# Tuning a minibinder against a Spo0A homolog

The surface this binder covers is built from two target helices, a neighboring loop and the target's N-terminal segment. Hydrophobic side chains run through its middle, with acidic ones around the rim. It belongs to the stage 0 sporulation protein A (Spo0A) homolog from Eubacteriales, and the sequence used may be a single domain.

Target: MNILTWDGLADIDSFHGERVMIIDDNEINLEVMQTIFNDFGLHTDAFVSGQKALESYQNSEPFSYQFILIDLNLYGMDGYDIAKFIRSADRQDSKEIPIYAVTANLLPSAKMKATECEMNGYVDKPVNYAALLEMIHSVLGV

Starting binder, 70 residues in three helices: DLKEMMEEYLERLDEKAEKAKGNKKKKREAKIFLIAFKRLGERYIEEGDDEKLRELMEFLYSAFMQMLEQ

Structure prediction before any mutation:
């Protein structure tokens, strides 16, 4: 019997095309996460570069992105800088978009820095995708 | 073929997850991971992207076992 289908995982509710942004400079991590998110009904924009992610945010309509997930350890620009940029943007959604950090660093100083950058929380590495999908449902109220 | 071989390998990993210590949530999480790997691997095979397929398969076992250990 082939048990490796979504039919065997019917207890995780699907999304309805909600647009999310994910940022991680590891291409395989991004493709795995995007595949899972899209399979559960998210519309996922994936970026290996913080610069490209910020360009996409700036070019998007307000409230088009409903959730942002940022790996804190990015080449060239750290994830805290991306969060600060979004939070300082002069547009309607800049303070409202949920922004979560992906991190292996659970020290209190990392938590304080995420709060100082007005991030909403963090996701531990290695990522637990069932829990992550459930958290996104809760954050989005769906 | 390559899809069948990959599916058989992923089924062996799924059986390992079913036998590992853990609760229902951890086993569910392992299945989500394996299904994503199956779909992504099938895409790479269909596209002929041997480099990405190799990267995925080299990463798979370590990433999967790390998930079960959490």
């Amino acid at each position: 019997m082939n048990i490796l289908t979504w039919d065997g995982l019917a207890d995780i509710d699907s999304f309805h095309g909600e647009r999310v942004m994910i940022i991680d400079d590891n291409e395989i991590n991004l493709e795995v996460m995007q595949t899972i998110f899209n399979d559960f009904g998210l519309h996922t924009d994936a970026f290996v570069s913080g610069q490209k992610a910020l360009e996409s945010y700036q070019n998007s309509e307000p409230f088009s992105y409903q959730f942002i997930l940022i790996d804190l350890n990015l080449y060239g620009m750290d994830g805290y800088d991306i969060a600060k940029f979004i939070r300082s943007a002069d547009r309607q959604d800049s303070k409202e978009i949920p922004i979560y950090a992906v991190t292996a660093n659970l020290l209190p100083s990392a938590k304080m820095k995420a709060t100082e950058c007005e991030m909403n929380g963090y996701v531990d590495k290695p990522v637990n995708y069932a829990a992550l999908l459930e958290m996104i449902h809760s954050v989005l109220g769906v | 073929d390559l899809k069948e071989m990959m599916e058989e390998y992923l089924e062996r990993l799924d059986e390992k997850a079913e036998k590992a210590k853990g609760n229902k949530k951890k086993k569910r999480e392992a299945k989500i991971f394996l299904i994503a790997f199956k779909r992504l691997g099938e895409r790479y095979i269909e596209e002929g992207d041997d480099e990405k397929l190799r990267e995925l398969m080299e990463f798979l076992y370590s990433a999967f076992m790390q998930m079960l250990e959490q």

All structures and binding outcomes here are computed, not measured. Each round is compared with the parent sequence, the best design up to that point, and only improvements carry forward.

## Round 1: Glu29Leu

If the binder takes on Glu29Leu, its engagement with the target is predicted to suffer. Glu29, on binder helix 2, rests against target Asn128 and Ala130. The leucine variant cannot be placed reliably, so a preference for a polar side chain here is only an inference.

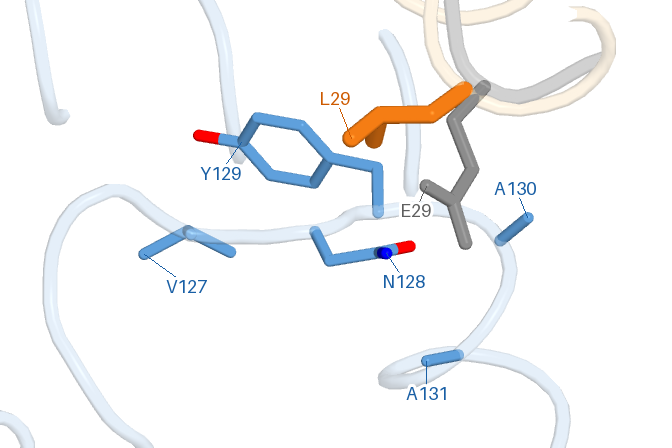
Glu29Leu laid onto the parent's pose, with the old side chain gray, the new one orange and target residues, including Asn128 and Ala130, blue. Each close-up shows one of several predicted models, with close polar atoms joined by dashes; the text follows the consensus of the predictions, so the two can differ.

## Round 2: Ala36His and Phe37Glu

Predicted binding with Ala36His and Phe37Glu worsens sharply. On binder helix 2, Ala36 meets target Ile36 and Phe37 meets target Val32. The variant has no dependable bound structure, but bulk and charge plausibly fit this hydrophobic patch poorly.

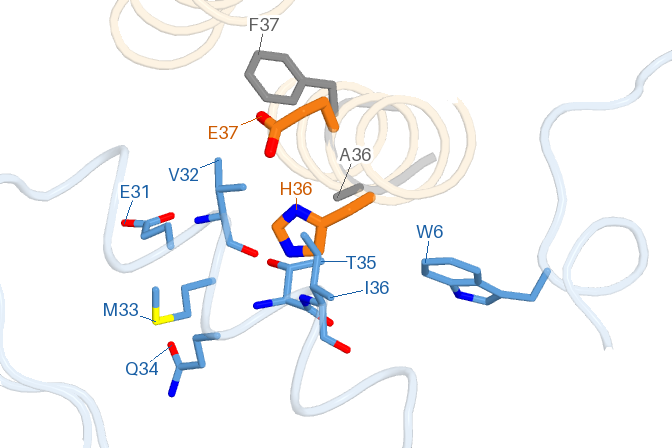
Ala36His and Phe37Glu overlaid on the parent's pose, near target Val32 and Ile36.

## Round 3: Ala36Met and Leu40His

Once Ala36Met and Leu40His are made, the modelled interaction is severely undermined. Binder Leu40, a turn along from Ala36, lies against target Glu31 and Val32. Methionine may crowd a space sized for alanine, or histidine may be too polar to replace leucine; the variant's uncertain placement leaves both open.

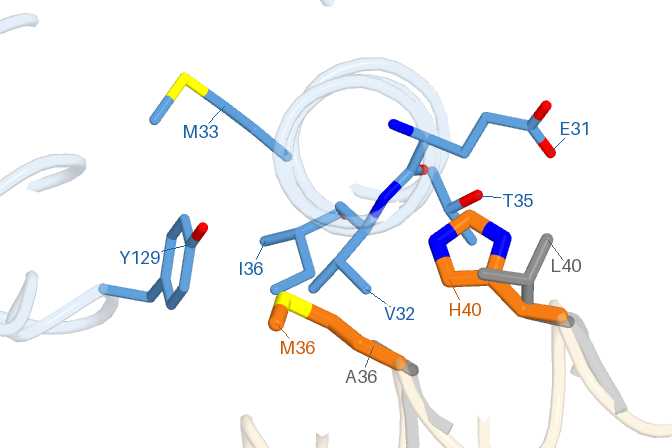
Ala36Met and Leu40His overlaid on the parent's pose, near target Glu31, Val32 and Ile36.

## Round 4: Ile32Asp

If the binder takes on Ile32Asp, its engagement is expected to be greatly impaired. Ile32, on helix 2, nestles among target Trp6, Leu9, Ile36 and Ala130. No convincing complex emerges with aspartate, probably because burying a charge in this greasy pocket strips away its water without offering a partner.

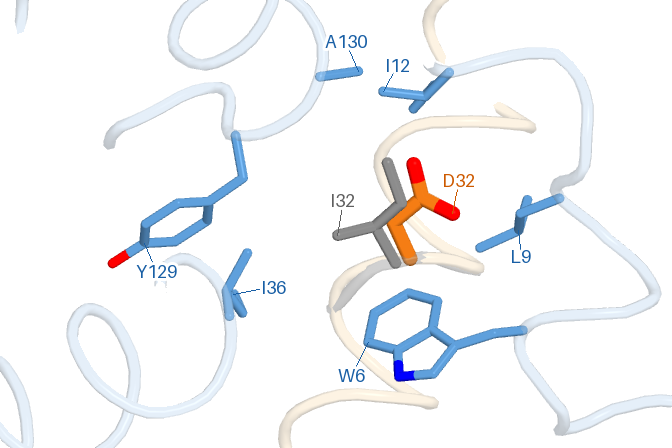
Ile32Asp overlaid on the parent's pose, among target Trp6, Leu9, Ile36 and Ala130.

## Round 5: Asp14Met

Computed binding with Asp14Met improves, and the mutation joins the parent sequence. This helix 1 position touches target Ile3 and Leu4 both before and after, but flexible, nonpolar methionine presumably suits them better than a carboxylate. Binder Lys31 also gains a hydrogen bond to the backbone of target Thr5.

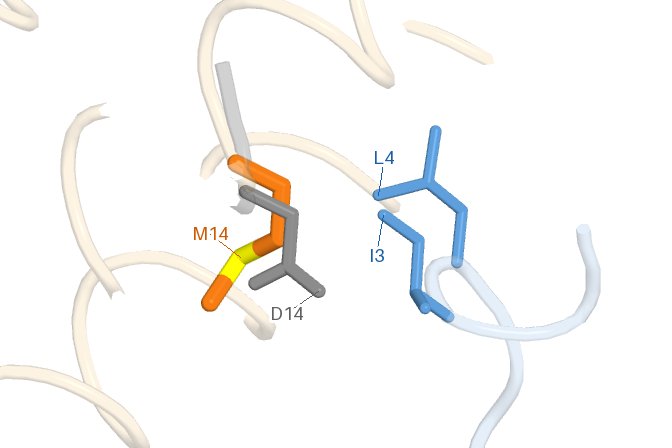
Asp14Met beside target Ile3 and Leu4.

## Round 6: Ala36Glu and Phe37His

Once Ala36Glu and Phe37His are made, the predicted interaction is much weaker. The original residues cover target Ile36 and Val32, and their replacements cannot be located with confidence. As in round 2, which has the same residues in reverse order, polar groups seem unwelcome over this patch.

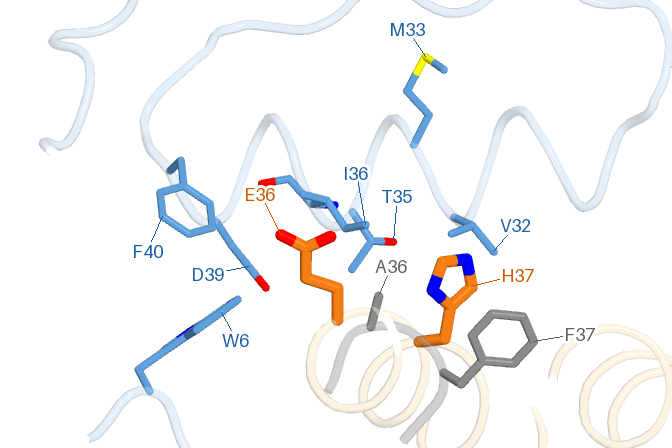
Ala36Glu and Phe37His overlaid on the parent's pose, near target Val32, Thr35 and Ile36.

## Round 7: Ile32Leu

If the binder takes on Ile32Leu, its modelled engagement drops steeply. In the current parent, Ile32 contacts target Leu9, Ile36, Phe40 and Ala130; with leucine, the bound arrangement is uncertain. Leucine has the same size but branches one carbon farther out, suggesting that this pocket selects for shape as well as hydrophobicity.

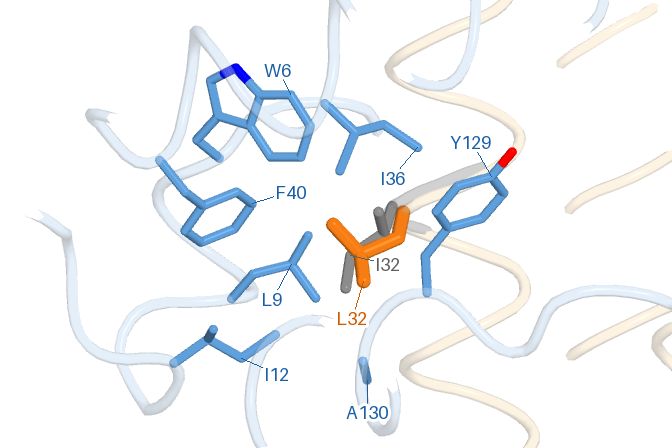
Ile32Leu among target Leu9, Ile36, Phe40 and Ala130.

## Round 8: Leu40Phe

Binding with Leu40Phe is predicted to be far worse. Leucine fits against target Glu31 and Val32, whereas the variant yields no trustworthy placement. A rigid ring may be hard to accommodate between the helices, which could also apply to histidine in round 3.

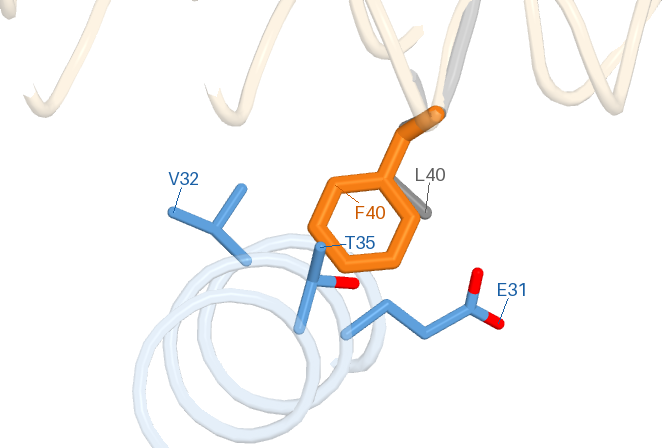
Leu40Phe overlaid on the parent's pose, near target Glu31, Val32 and Thr35.

## Round 9: Lys27Met and Ala63Arg

Once Lys27Met and Ala63Arg are made, the computed interaction is strengthened, and both are kept. Binder position 27, on helix 2, has no consistent target contact either way. On helix 3, Ala63 has none either, but arginine reaches target Pro126 and hydrogen-bonds to the backbone of Val127.

Binder Phe59 also gains target Val32, while some contacts with the target's N-terminal segment fade. Arginine's reach is a likely explanation, though neither mutation is tested alone.

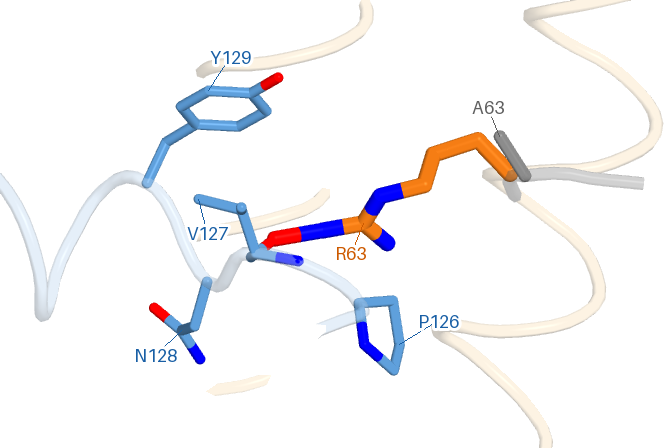
Ala63Arg beside target Pro126 and Val127.

## Round 10: Leu34Met and Arg39Phe

If the binder takes on Leu34Met and Arg39Phe, its engagement is expected to weaken. Both sit on helix 2. Leu34 only grazes target Ile3, while methionine settles against Leu4. Phenylalanine retains arginine's contact with target Thr35 and Asp39 but loses the salt bridge to Asp39, which may outweigh any packing gain.

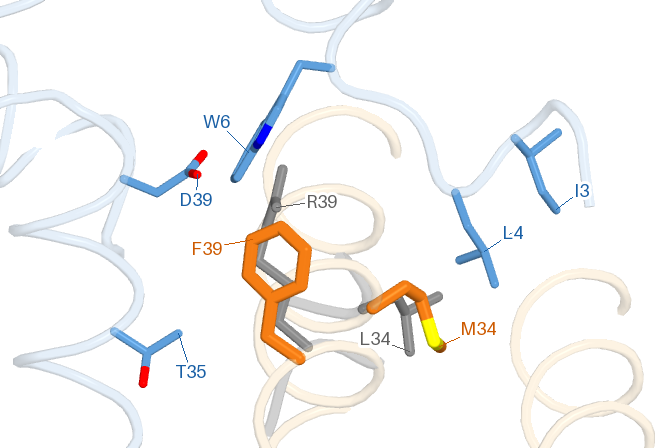
Leu34Met and Arg39Phe with target Ile3, Leu4, Thr35 and Asp39.

## Round 11: Glu29Gln

Modelled binding with Glu29Gln worsens. Glutamate hydrogen-bonds to the backbone of target Tyr129 and Ala130; glutamine bonds instead to Asn128 and the Val127 backbone, and binder Arg63 loses its hold on that loop. Together with round 1, this suggests a need for a carboxylate, a natural partner for the exposed backbone NH groups where a helix begins.

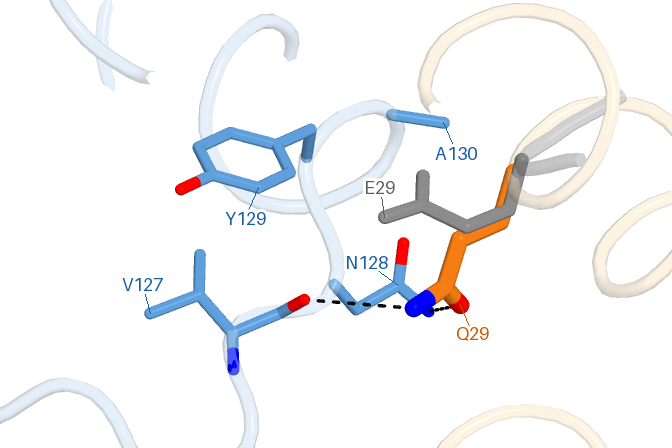
Glu29Gln beside target Val127, Asn128, Tyr129 and Ala130.

## Round 12: Arg28Val and Ile35Lys

Once Arg28Val and Ile35Lys are made, the predicted interaction is stronger, so both helix 2 mutations enter the parent sequence. Valine gives up salt bridges to target Asp11 and Glu134 and only brushes the surface near Ile12. Lysine trades isoleucine's packing against target Ile3, Leu4 and Leu9 for glancing contact with Leu4, Trp6 and Asp39. These thinner contacts do not explain the gain.

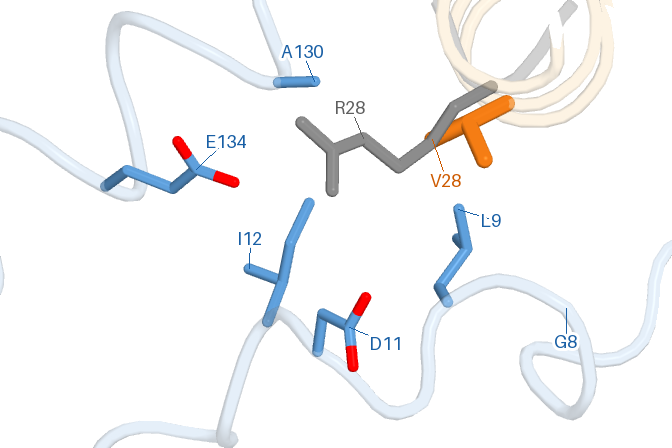
Arg28Val near target Asp11, Ile12, Ala130 and Glu134.

## Round 13: Val28Arg and Phe59Leu

If the binder takes on Val28Arg and Phe59Leu, its predicted engagement is enhanced, and both carry forward. The restored arginine lies against target Ile12 and Ala130 and recovers the Glu134 salt bridge. On helix 3, Leu59 keeps phenylalanine's contact with target Ile28 but not Val32.

Elsewhere some packing is lost, while binder Leu10 gains target Ile3 and binder Glu11 hydrogen-bonds to the backbone of target Met1. The salt bridge may help, but the credit cannot be divided.

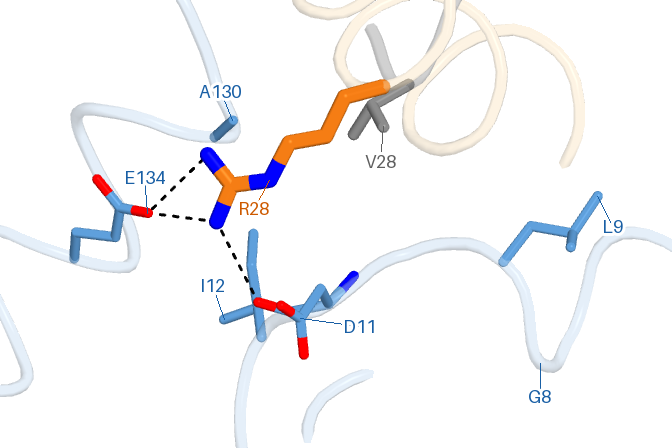
Val28Arg near target Ile12, Ala130 and Glu134.

## Round 14: Glu18Gln and Phe37Leu

Computed binding with Glu18Gln and Phe37Leu worsens greatly. On helix 1, Gln18 reaches target Trp6, where glutamate has no lasting contact. Leu37, however, scarcely reaches target Val32, which phenylalanine covers, and binder Glu11 and Leu56 lose target Met1 and Ile28, respectively. Removing the ring may loosen the interface, although this pair alone cannot show that.

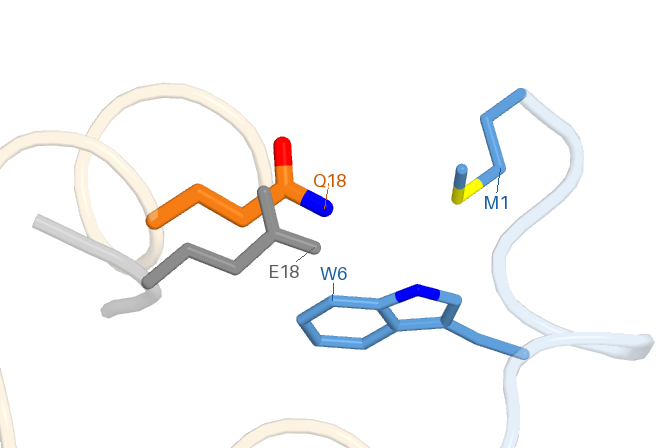
Glu18Gln with target Met1 and Trp6.

## Round 15: Lys38Ile and Leu56Val

Once Lys38Ile and Leu56Val are made, the modelled interaction is badly undermined. Lys38, on helix 2, leans on target Ile3, a contact the shorter isoleucine does not sustain. On helix 3, Val56 touches target Ile28 as leucine does. Despite gains elsewhere, binder Leu10 and Glu11 lose their contacts, suggesting a poorer grip on the target's N-terminus.

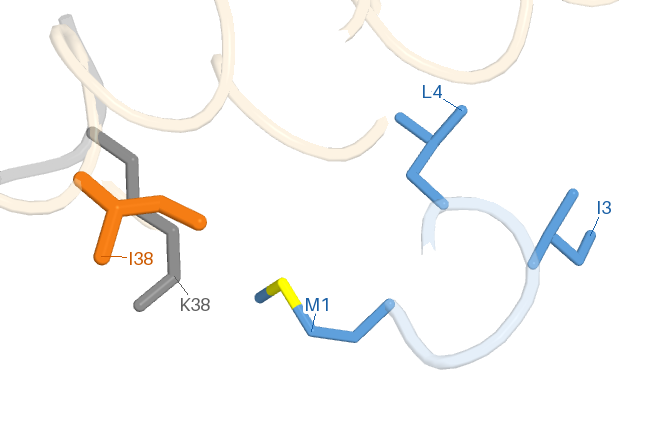
Lys38Ile near target Met1, Ile3 and Leu4.

## Round 16: Glu18Pro and Arg28Lys

If the binder takes on Glu18Pro and Arg28Lys, its engagement is predicted to decline. Lys28 stays against target Ile12 and Ala130 but lacks arginine's salt bridge to Glu134, despite having the same charge. Binder position 18 makes no regular contact in either form, yet proline could disturb helix 1. Either change might be responsible.

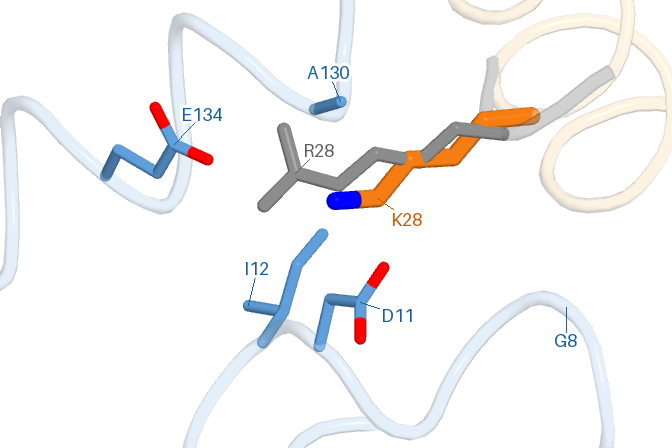
Arg28Lys near target Ile12, Ala130 and Glu134.

## Round 17: Leu56Val

Predicted binding with Leu56Val alone worsens. Contact with target Ile28 persists, but binder Glu11 again lets go of target Met1. Valine is shorter and less comfortable in a helix, which may shift how the binder sits. The setback is milder than in round 15, implying that Lys38Ile adds a cost there.

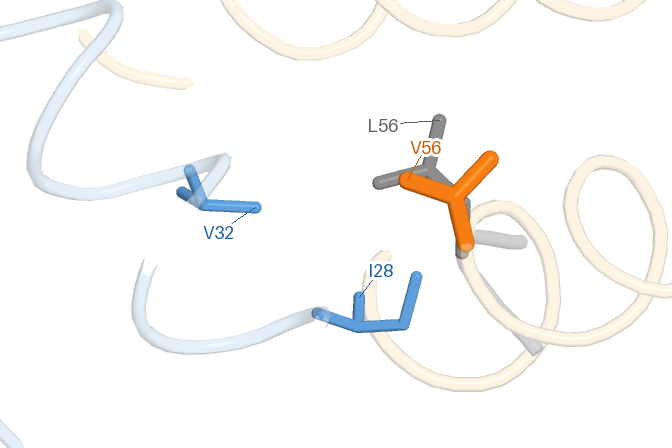
Leu56Val beside target Ile28 and Val32.

## Round 18: Phe37Leu

Once Phe37Leu is made by itself, the computed interaction is far weaker. Packing against target Val32 dwindles to a graze, and binder Glu11 and Leu56 lose the same contacts as in round 14. This mutation is thus enough for a large loss, probably because leucine cannot fill the space the ring occupies.

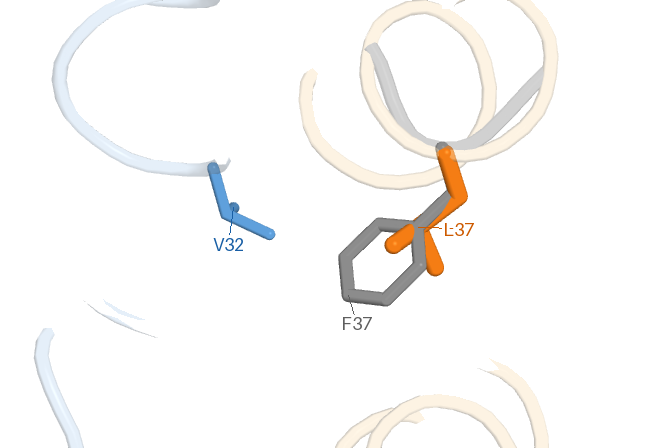
Phe37Leu beside target Val32.

## The resulting design

The best design comes from round 13 and is predicted to bind far better than the start. It carries Asp14Met, Lys27Met, Ile35Lys, Phe59Leu and Ala63Arg, with Arg28 restored.

Final binder: DLKEMMEEYLERLMEKAEKAKGNKKKMREAKIFLKAFKRLGERYIEEGDDEKLRELMELLYSRFMQMLEQ

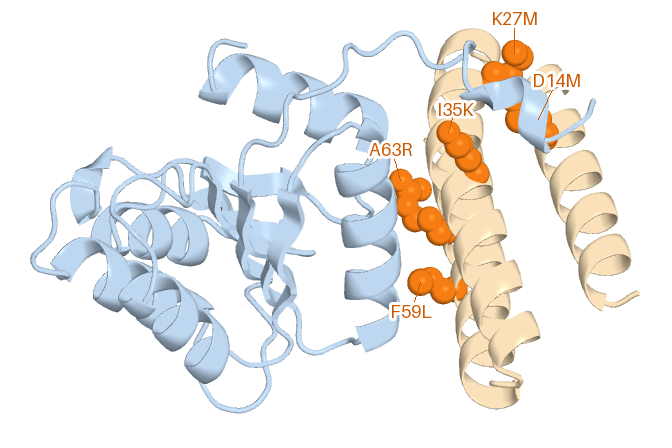
The whole final complex, with the target pale blue, the binder pale orange and side chains that differ from the start as orange spheres.

## What this target wants

The predictions favor a closely fitted hydrophobic center on binder helix 2: Ile32 in the pocket around target Ile36, Phe37 over target Val32, and Leu40 alongside. Small Ala36 probably belongs with them, though it is only changed in pairs. Farther out, binder Met14 suits the target's nonpolar N-terminal residues, and Leu56 does better than valine against target Ile28.

At the rim, they favor specific polar partners. Binder Glu29 and Arg63 hydrogen-bond to the target backbone. Binder Arg28, Lys35 and Arg39 pair with target Glu134, Asp7 and Asp39, respectively, although the evidence for these basic residues comes from paired mutations. Binder Arg43 and Lys52, never mutated, meet target Glu31.

The models disfavor charge or extra bulk in the center, a neutral residue at binder position 29, and isoleucine in place of binder Lys38. Even conservative swaps deserve caution: Ile32Leu and Phe37Leu each bring a large loss in predicted binding.